Biochemist: A tyrosine on one of the target's helices lies at the site, beside strands and acidic loops. The target is a HicB-like antitoxin domain-containing protein from Candidatus Diapherotrites, and the binder is an antibody Fv, numbered sequentially along each chain.

Target: MNYSILVYKDEDNVFIAECVELQGCISQGYTKDEALLNIKDAIKGYLESLDKHPEEKTNLIFRQTIGLIPVTV

Starting design: VH: EVQLVQSGAEVKKPGDSLKISCKGSGYFSFKHAIGWVRQKPGKGLEWMGIIFIFDSETRYSPSSLGQVSISVDKSISTAYLQWSSLKASDTAMYYCARARALLGKNRGKSPLRYWGQGTLVTVSS VL: QSVLTQPPSVSAAPGQKVTISCSGSNSNIGSNYVSWYQQLPETAPKLLIYENNRRRSGIPDRFSGSKSGTSATLGITGLQTGDEADYYCGTYDDSLDGSVFGTGTKVTVL

Backbone model:
Amino acid sequence: MNYSILVYKDEDNVFIAECVELQGCISQGYTKDEALLNIKDAIKGYLESLDKHPEEKTNLIFRQTIGLIPVTV
Amino acid sequence: EVQLVQSGAEVKKPGDSLKISCKGSGYFSFKHAIGWVRQKPGKGLEWMGIIFIFDSETRYSPSSLGQVSISVDKSISTAYLQWSSLKASDTAMYYCARARALLGKNRGKSPLRYWGQGTLVTVSS
Amino acid sequence: QSVLTQPPSVSAAPGQKVTISCSGSNSNIGSNYVSWYQQLPETAPKLLIYENNRRRSGIPDRFSGSKSGTSATLGITGLQTGDEADYYCGTYDDSLDGSVFGTGTKVTVL
Repeated sequence: MNYSILVYKDEDNVFIAECVELQGCISQGYTKDEALLNIKDAIKGYLESLDKHPEEKTNLIFRQTIGLIPVTV
Repeated sequence: EVQLVQSGAEVKKPGDSLKISCKGSGYFSFKHAIGWVRQKPGKGLEWMGIIFIFDSETRYSPSSLGQVSISVDKSISTAYLQWSSLKASDTAMYYCARARALLGKNRGKSPLRYWGQGTLVTVSS
Repeated sequence: QSVLTQPPSVSAAPGQKVTISCSGSNSNIGSNYVSWYQQLPETAPKLLIYENNRRRSGIPDRFSGSKSGTSATLGITGLQTGDEADYYCGTYDDSLDGSVFGTGTKVTVL
């Protein structure tokens, strides 16, 4: 399954990778590439945790990423 | 601004039960974990345990395992530290703190970024 | 109870530098990132340094961190009276499946 990954910096300039479809699934790194490498492991851990805690699986909200659209305000 | 507001000071006797709280100013999200840190009078910081908001999984230090219970009520963004039977040696300042809840191999390895003001618990006869 | 060893105290005159060592093992410092916390008198701790050497936003660059092997070091240059505090290293310990703090170091400005 393909997952959509948002990469950004937090308030301390840490690179964060966040899986959009899996609420709360994040990784981090010194670089963008490190954060992206770590997100694969984080996704696996997220799915393993859902198998261990089946009640949380029933609360999973499926998200489908359509696109990122810039808006000027 | 991230704020963790802890419940007020407690004066208790040995054998009493106690539940202290740690409320976030915003939502606890699945990206968060809440840790608890003890500081006995005149002593250093001692990590007690952590709860991951996503799945409510807990980890405890060896000295805290079986001695306290960590829990969370996600609906009111409040974490708890609870004793069924206090001892005089439980006299300490108790801090809660929030960490980023990394997953996979780095689960539990993020530092404690935001700290509550502390709850002083005094257990005396 | 702590598994990371720090000197109990260090002191220096204003403007001087101090270093604080933090000694651990392969299961903690050797395998995991080190953080440093400052606890001013009568206050909650705050995170200064994370990932061995990265400063939190707003922390002046006279605070620095490093790690080598199973040891870590916090450096404070340009020592000020406002730096008088207890300082703790912290890290994850793989063998405990949990975090540990150092024994703490009191910094005194003479």

Structural biologist: All structures here are computed, and every effect on binding is inferred from them, not measured.

Biochemist: In the first trial, heavy-chain F54, in CDR-H2, rests against target Y46, S49 and L50. Does F54L strengthen, weaken or preserve binding?

Structural biologist: Preserves it, by this estimate, so the starting design remains the current lead. Leucine keeps Y46 and reaches target L60, suggesting that a sizeable aliphatic group can replace the ring.

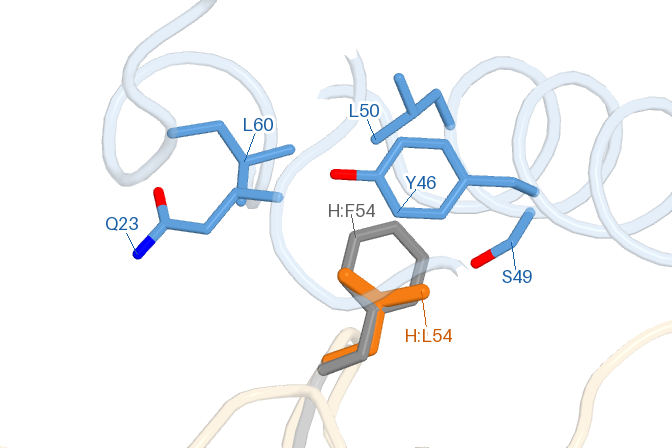
Heavy-chain F54L beside target Y46, S49, L50 and L60, with the old side chain gray, the new one orange and target residues blue. Throughout, dashed lines are the polar contacts of just the one model drawn; some don't hold up in repeat predictions, and the text doesn't count them.

Biochemist: Next come heavy-chain K31M, F54R and G104N. K31, in CDR-H1, pairs with target E18 and touches G24 and I26; G104, in CDR-H3, grazes target D41, A42 and G45. Gain or loss?

Structural biologist: A predicted loss, with no reliable placement of the antibody. Removing a salt bridge or charging a hydrophobic contact could hurt, but the substitutions cannot be separated.

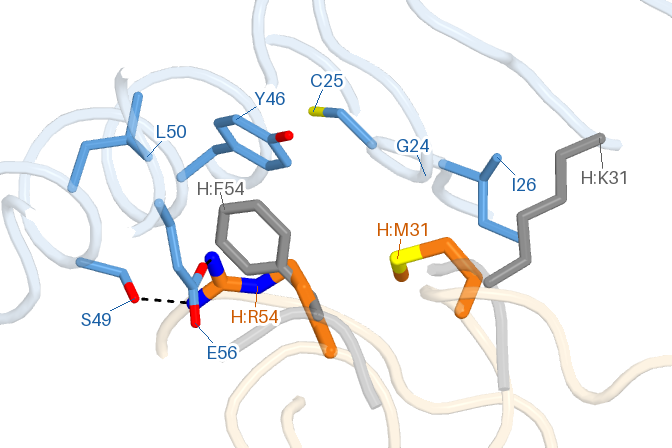
Heavy-chain F54R and K31M with target G24, I26, Y46 and L50.

Biochemist: Heavy-chain L102, in CDR-H3, lies along target strand residues I26, S27 and Q28. Does L102H at least match the current lead?

Structural biologist: No, it is predicted to fall short. The binding geometry becomes uncertain; perhaps a polar, rigid ring fits this strand poorly.

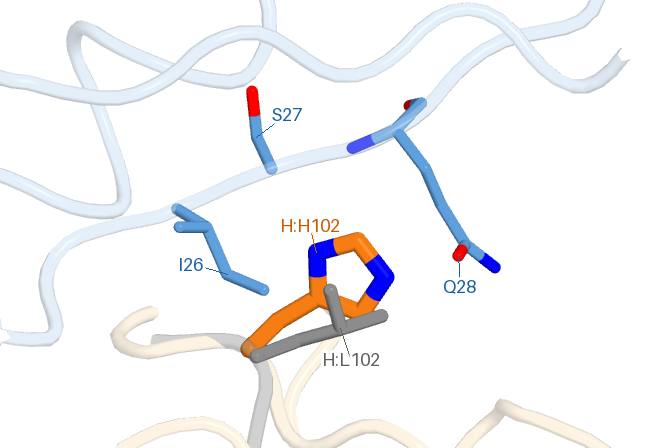
Heavy-chain L102H with target I26, S27 and Q28.

Biochemist: Suppose I say heavy-chain F54D, replacing the ring against target Y46 and L50, impairs recognition. True?

Structural biologist: True, and severely, in the prediction. No dependable complex emerges. Since leucine is tolerated, the likely problem is a short, charged group on a hydrophobic patch.

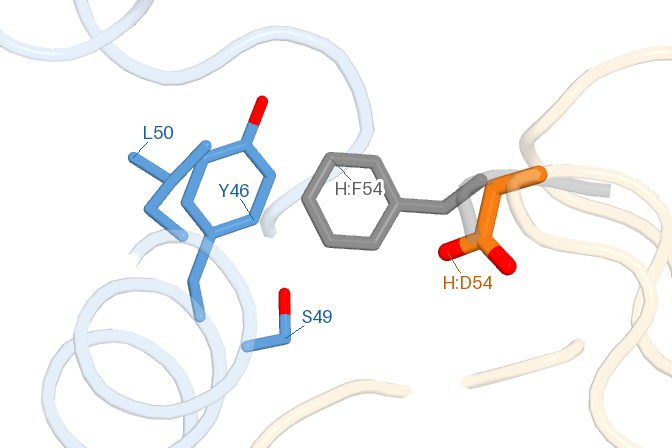
Heavy-chain F54D with target Y46, S49 and L50.

Biochemist: Heavy-chain L103, in CDR-H3, contacts target C25, A42 and Y46. Verdict on L103W?

Structural biologist: Beneficial, as modelled, and it becomes the current lead. Tryptophan keeps those contacts, adds G45 and S49, and hydrogen-bonds to the G24 backbone, while its own backbone pairs with I26. The larger ring probably fills the space between helix and strand better.

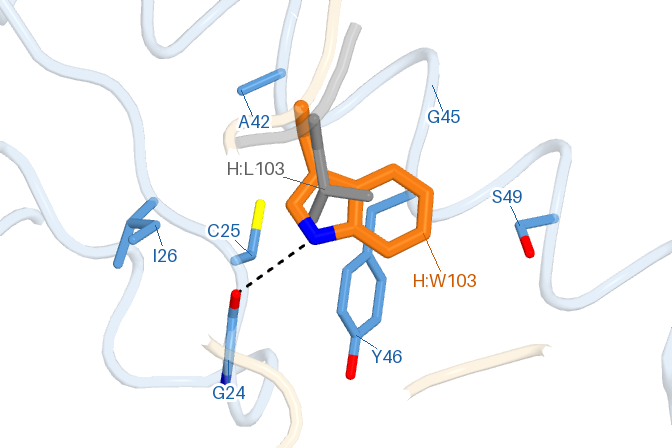
Heavy-chain L103W with target G24, C25, I26, A42, G45, Y46 and S49.

Biochemist: Heavy-chain R100, in CDR-H3, forms a salt bridge with target D10, hydrogen-bonds to Q28 and touches I16 and I26. Does R100K retain, exceed or fall short of the current lead's binding?

Structural biologist: It retains the predicted binding and is not adopted. Lysine keeps all but I26, though light-chain R56 loses its salt bridge to target D12. Arginine itself seems unnecessary.

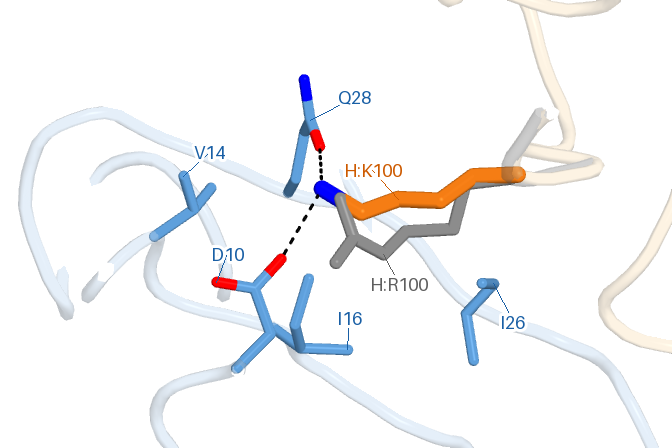
Heavy-chain R100K with target D10, I16, I26 and Q28.

Biochemist: Heavy-chain N106 and S110, in CDR-H3, skim target N38 and Q28 respectively, and light-chain R54, in CDR-L2, leans on target Y30. What is your estimate for heavy-chain N106V and S110D with light-chain R54Y?

Structural biologist: Weaker binding, by this estimate. The tyrosine keeps Y30, the aspartate remains peripheral, and the valine finds no stable partner. Heavy-chain W103 loses its backbone bond to target I26, so the loop may shift, though no single substitution can be blamed.

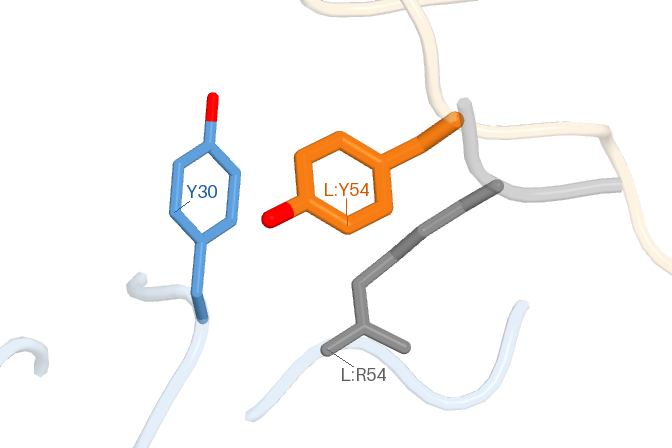
Light-chain R54Y with target Y30.

Biochemist: Heavy-chain F30, in CDR-H1, touches target Q23, and F54 now also reaches target E56. Are heavy-chain F30Y, F54V and S110R together a gain or a loss?

Structural biologist: Seemingly a loss of predicted binding. Tyrosine keeps Q23 and arginine hardly engages, while valine holds only Y46. Valine may be too short, but it is not tested alone.

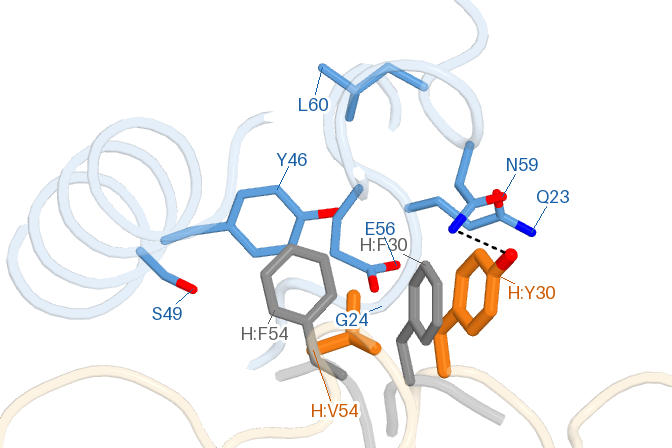
Heavy-chain F54V and F30Y with target Q23, Y46, S49 and E56.

Biochemist: Heavy-chain N106 only brushes target N38. Is N106Q at least as good as the current lead?

Structural biologist: Yes, it is predicted to surpass it, and is carried forward. Glutamine settles against target Q28 and N38 and hydrogen-bonds to the Q28 backbone. The extra methylene apparently brings the amide within reach.

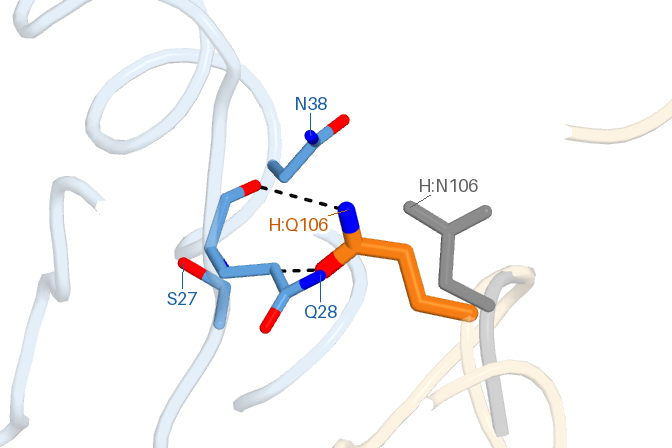
Heavy-chain N106Q with target S27, Q28 and N38.

Biochemist: Would heavy-chain Q106E, replacing that amide between target Q28 and N38, impair recognition?

Structural biologist: It would, according to the prediction. Glutamate makes no lasting contact. It has the length but cannot donate a hydrogen bond, and nearby acidic target residues may repel it.

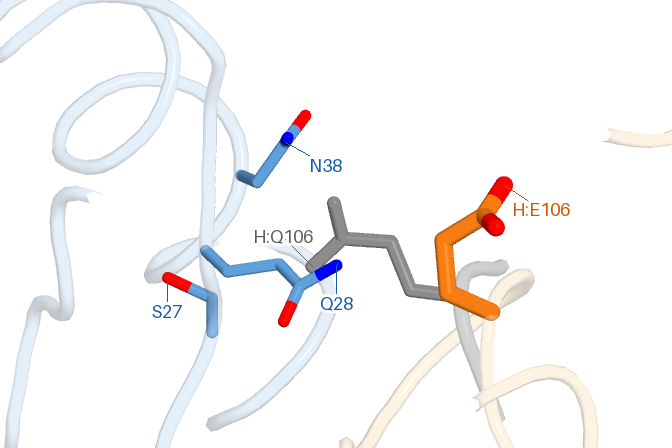
Heavy-chain Q106E with target S27, Q28 and N38.

Biochemist: Verdict on heavy-chain R100S, replacing the arginine that engages target D10, I16, I26 and Q28?

Structural biologist: Neutral, as computed, so R100 stays. Serine only grazes I26. The contacts do not explain this tolerance, but with lysine also neutral, the side chain seems to contribute little overall.

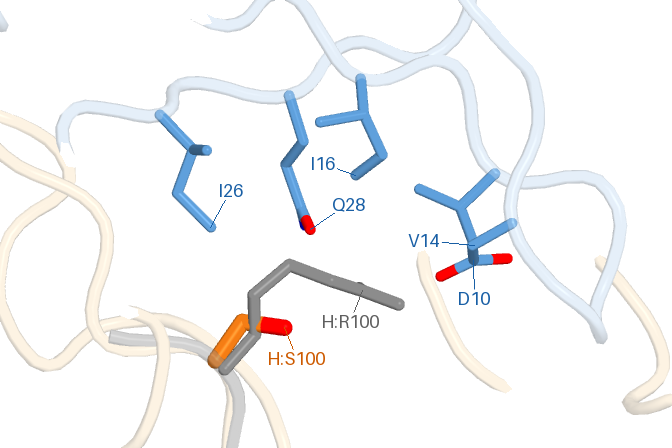
Heavy-chain R100S with target D10, I16, I26 and Q28.

Biochemist: Take heavy-chain F30K, at the target Q23 contact, with light-chain G98A, at a CDR-L3 position lacking steady contact. How does the pair compare with the current lead?

Structural biologist: It exceeds it in predicted binding, and both are kept. Lysine merely skims target Q23, G24 and N59, alanine stays unengaged, and light-chain N53 gains contact with target Y30. Positive charge may suit this acidic target, but the cause is unclear.

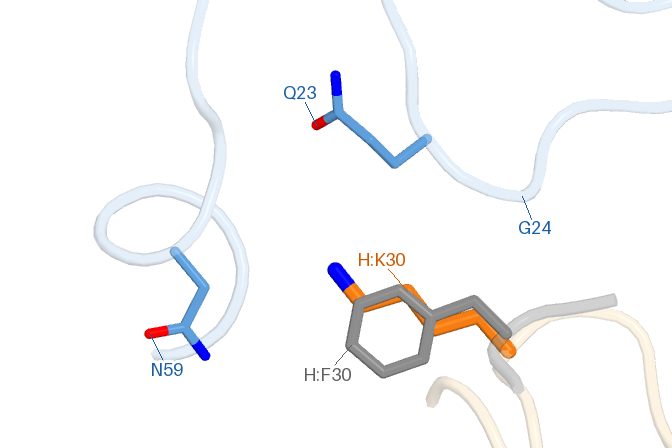
Heavy-chain F30K with target Q23, G24 and N59.

Biochemist: Heavy-chain A101 grazes target G24 and I26, Q106 bonds to the target Q28 backbone, and Y114 hydrogen-bonds to target E11. Do these CDR-H3 substitutions, A101F, Q106N and Y114T, strengthen, weaken or preserve binding?

Structural biologist: They weaken it greatly, by this estimate. Phenylalanine gains little, N106 and T114 disengage, and heavy-chain W103 loses its backbone bond to target I26. Reversing N106Q probably accounts for some of this.

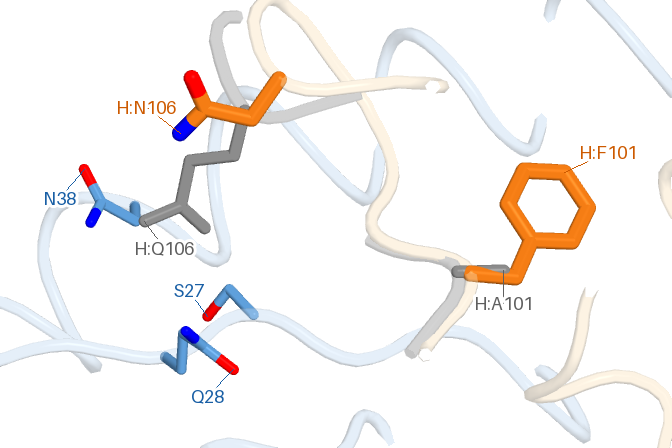
Heavy-chain Q106N and A101F with target S27, Q28 and N38.

Biochemist: Heavy-chain L102 and Q106 both contact the target strand around Q28. Is L102S with Q106S a gain or a loss?

Structural biologist: A loss, the prediction suggests. S102 hydrogen-bonds to Q28 but gives up I26 and S27, and S106 disengages. The new bond apparently cannot repay the combined shortening.

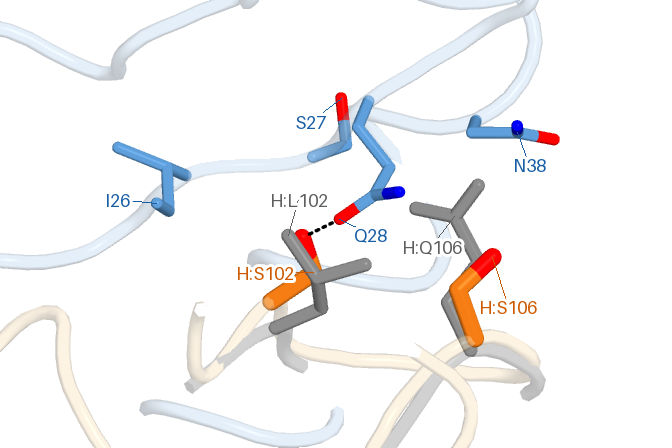
Heavy-chain L102S and Q106S with target I26, S27, Q28 and N38.

Biochemist: Heavy-chain D55, in CDR-H2, hydrogen-bonds to target S49 and touches H53. Combine D55Q with heavy-chain F54L and L102G, at the helix and strand contacts. Does that match the current lead?

Structural biologist: No, it is predicted to fall far short. Q55 keeps both contacts, L54 holds only Y46, and G102 scarcely reaches I26. Heavy-chain W103 again loses its backbone bond. F54L alone is neutral in the starting design, so I suspect the glycine, without proof.

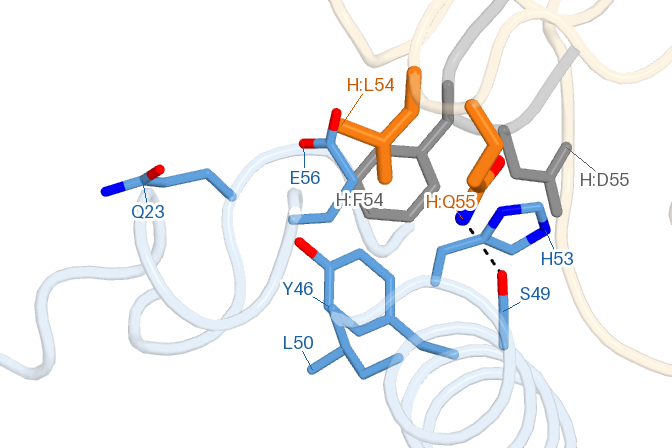
Heavy-chain F54L and D55Q with target Y46, S49, L50, H53 and E56.

Biochemist: Heavy-chain D55 contacts target S49 and H53, heavy-chain K105 in CDR-H3 touches and backbone-bonds to target D41, and light-chain E51 in CDR-L2 meets target Y30. Heavy-chain D55A and K105N with light-chain E51G would impair recognition. True?

Structural biologist: Not true; predicted recognition improves, and all three are kept. A55 loses the S49 bond but keeps H53, and its backbone bonds to target E56. N105 preserves the D41 contacts. G51 largely withdraws from Y30, which light-chain Y50 now touches. Removing carboxylates near an acidic surface may help, though no substitution is isolated.

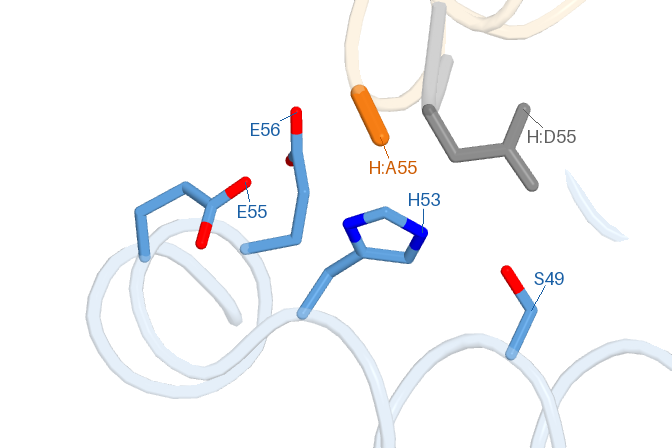
Heavy-chain D55A with target S49, H53, E55 and E56.

Biochemist: Which design is best overall?

Structural biologist: That one, carrying heavy-chain F30K, D55A, L103W, K105N and N106Q with light-chain E51G and G98A. Its interface is confidently modelled, and its predicted binding is far better than the start's.

Final design: VH: EVQLVQSGAEVKKPGDSLKISCKGSGYFSKKHAIGWVRQKPGKGLEWMGIIFIFASETRYSPSSLGQVSISVDKSISTAYLQWSSLKASDTAMYYCARARALWGNQRGKSPLRYWGQGTLVTVSS VL: QSVLTQPPSVSAAPGQKVTISCSGSNSNIGSNYVSWYQQLPETAPKLLIYGNNRRRSGIPDRFSGSKSGTSATLGITGLQTGDEADYYCGTYDDSLDASVFGTGTKVTVL

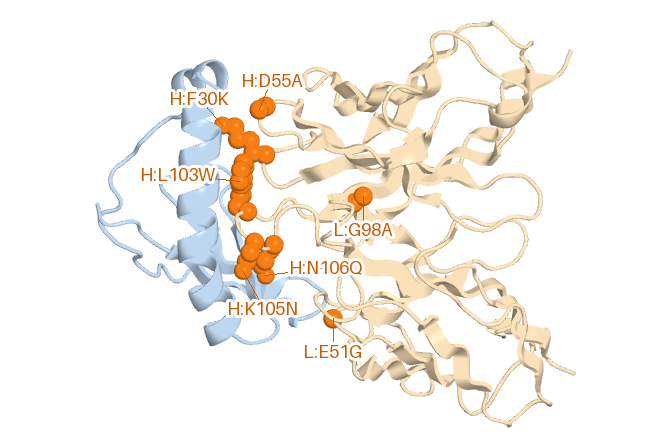
The final complex, with the target pale blue, the binder pale orange and side chains that differ from the start as orange spheres.

Biochemist: So what does this target want from a binder?

Structural biologist: The predictions favor a hydrophobic core: heavy-chain W103 between the target's Y46 helix and I26 strand, L102 along that strand, and phenylalanine or leucine at heavy-chain 54 against Y46. Heavy-chain 106 favors glutamine, a neutral donor long enough to reach the target Q28 backbone.

Around that core, heavy-chain K30 and framework K74 pair with target E56, heavy-chain K31 with E18, and heavy-chain R113 and light-chain R56 with D12, while light-chain Y33, Y50 and R54 meet Y30. These contacts are not tested singly, and heavy-chain 100 shows that a modelled salt bridge can be dispensable.

The predictions argue against acidic residues at heavy-chain 54 or 106 and histidine at 102. Less certainly, since the evidence comes from combined substitutions, they disfavor short side chains at those three positions and anything that breaks the backbone bond between heavy-chain W103 and target I26.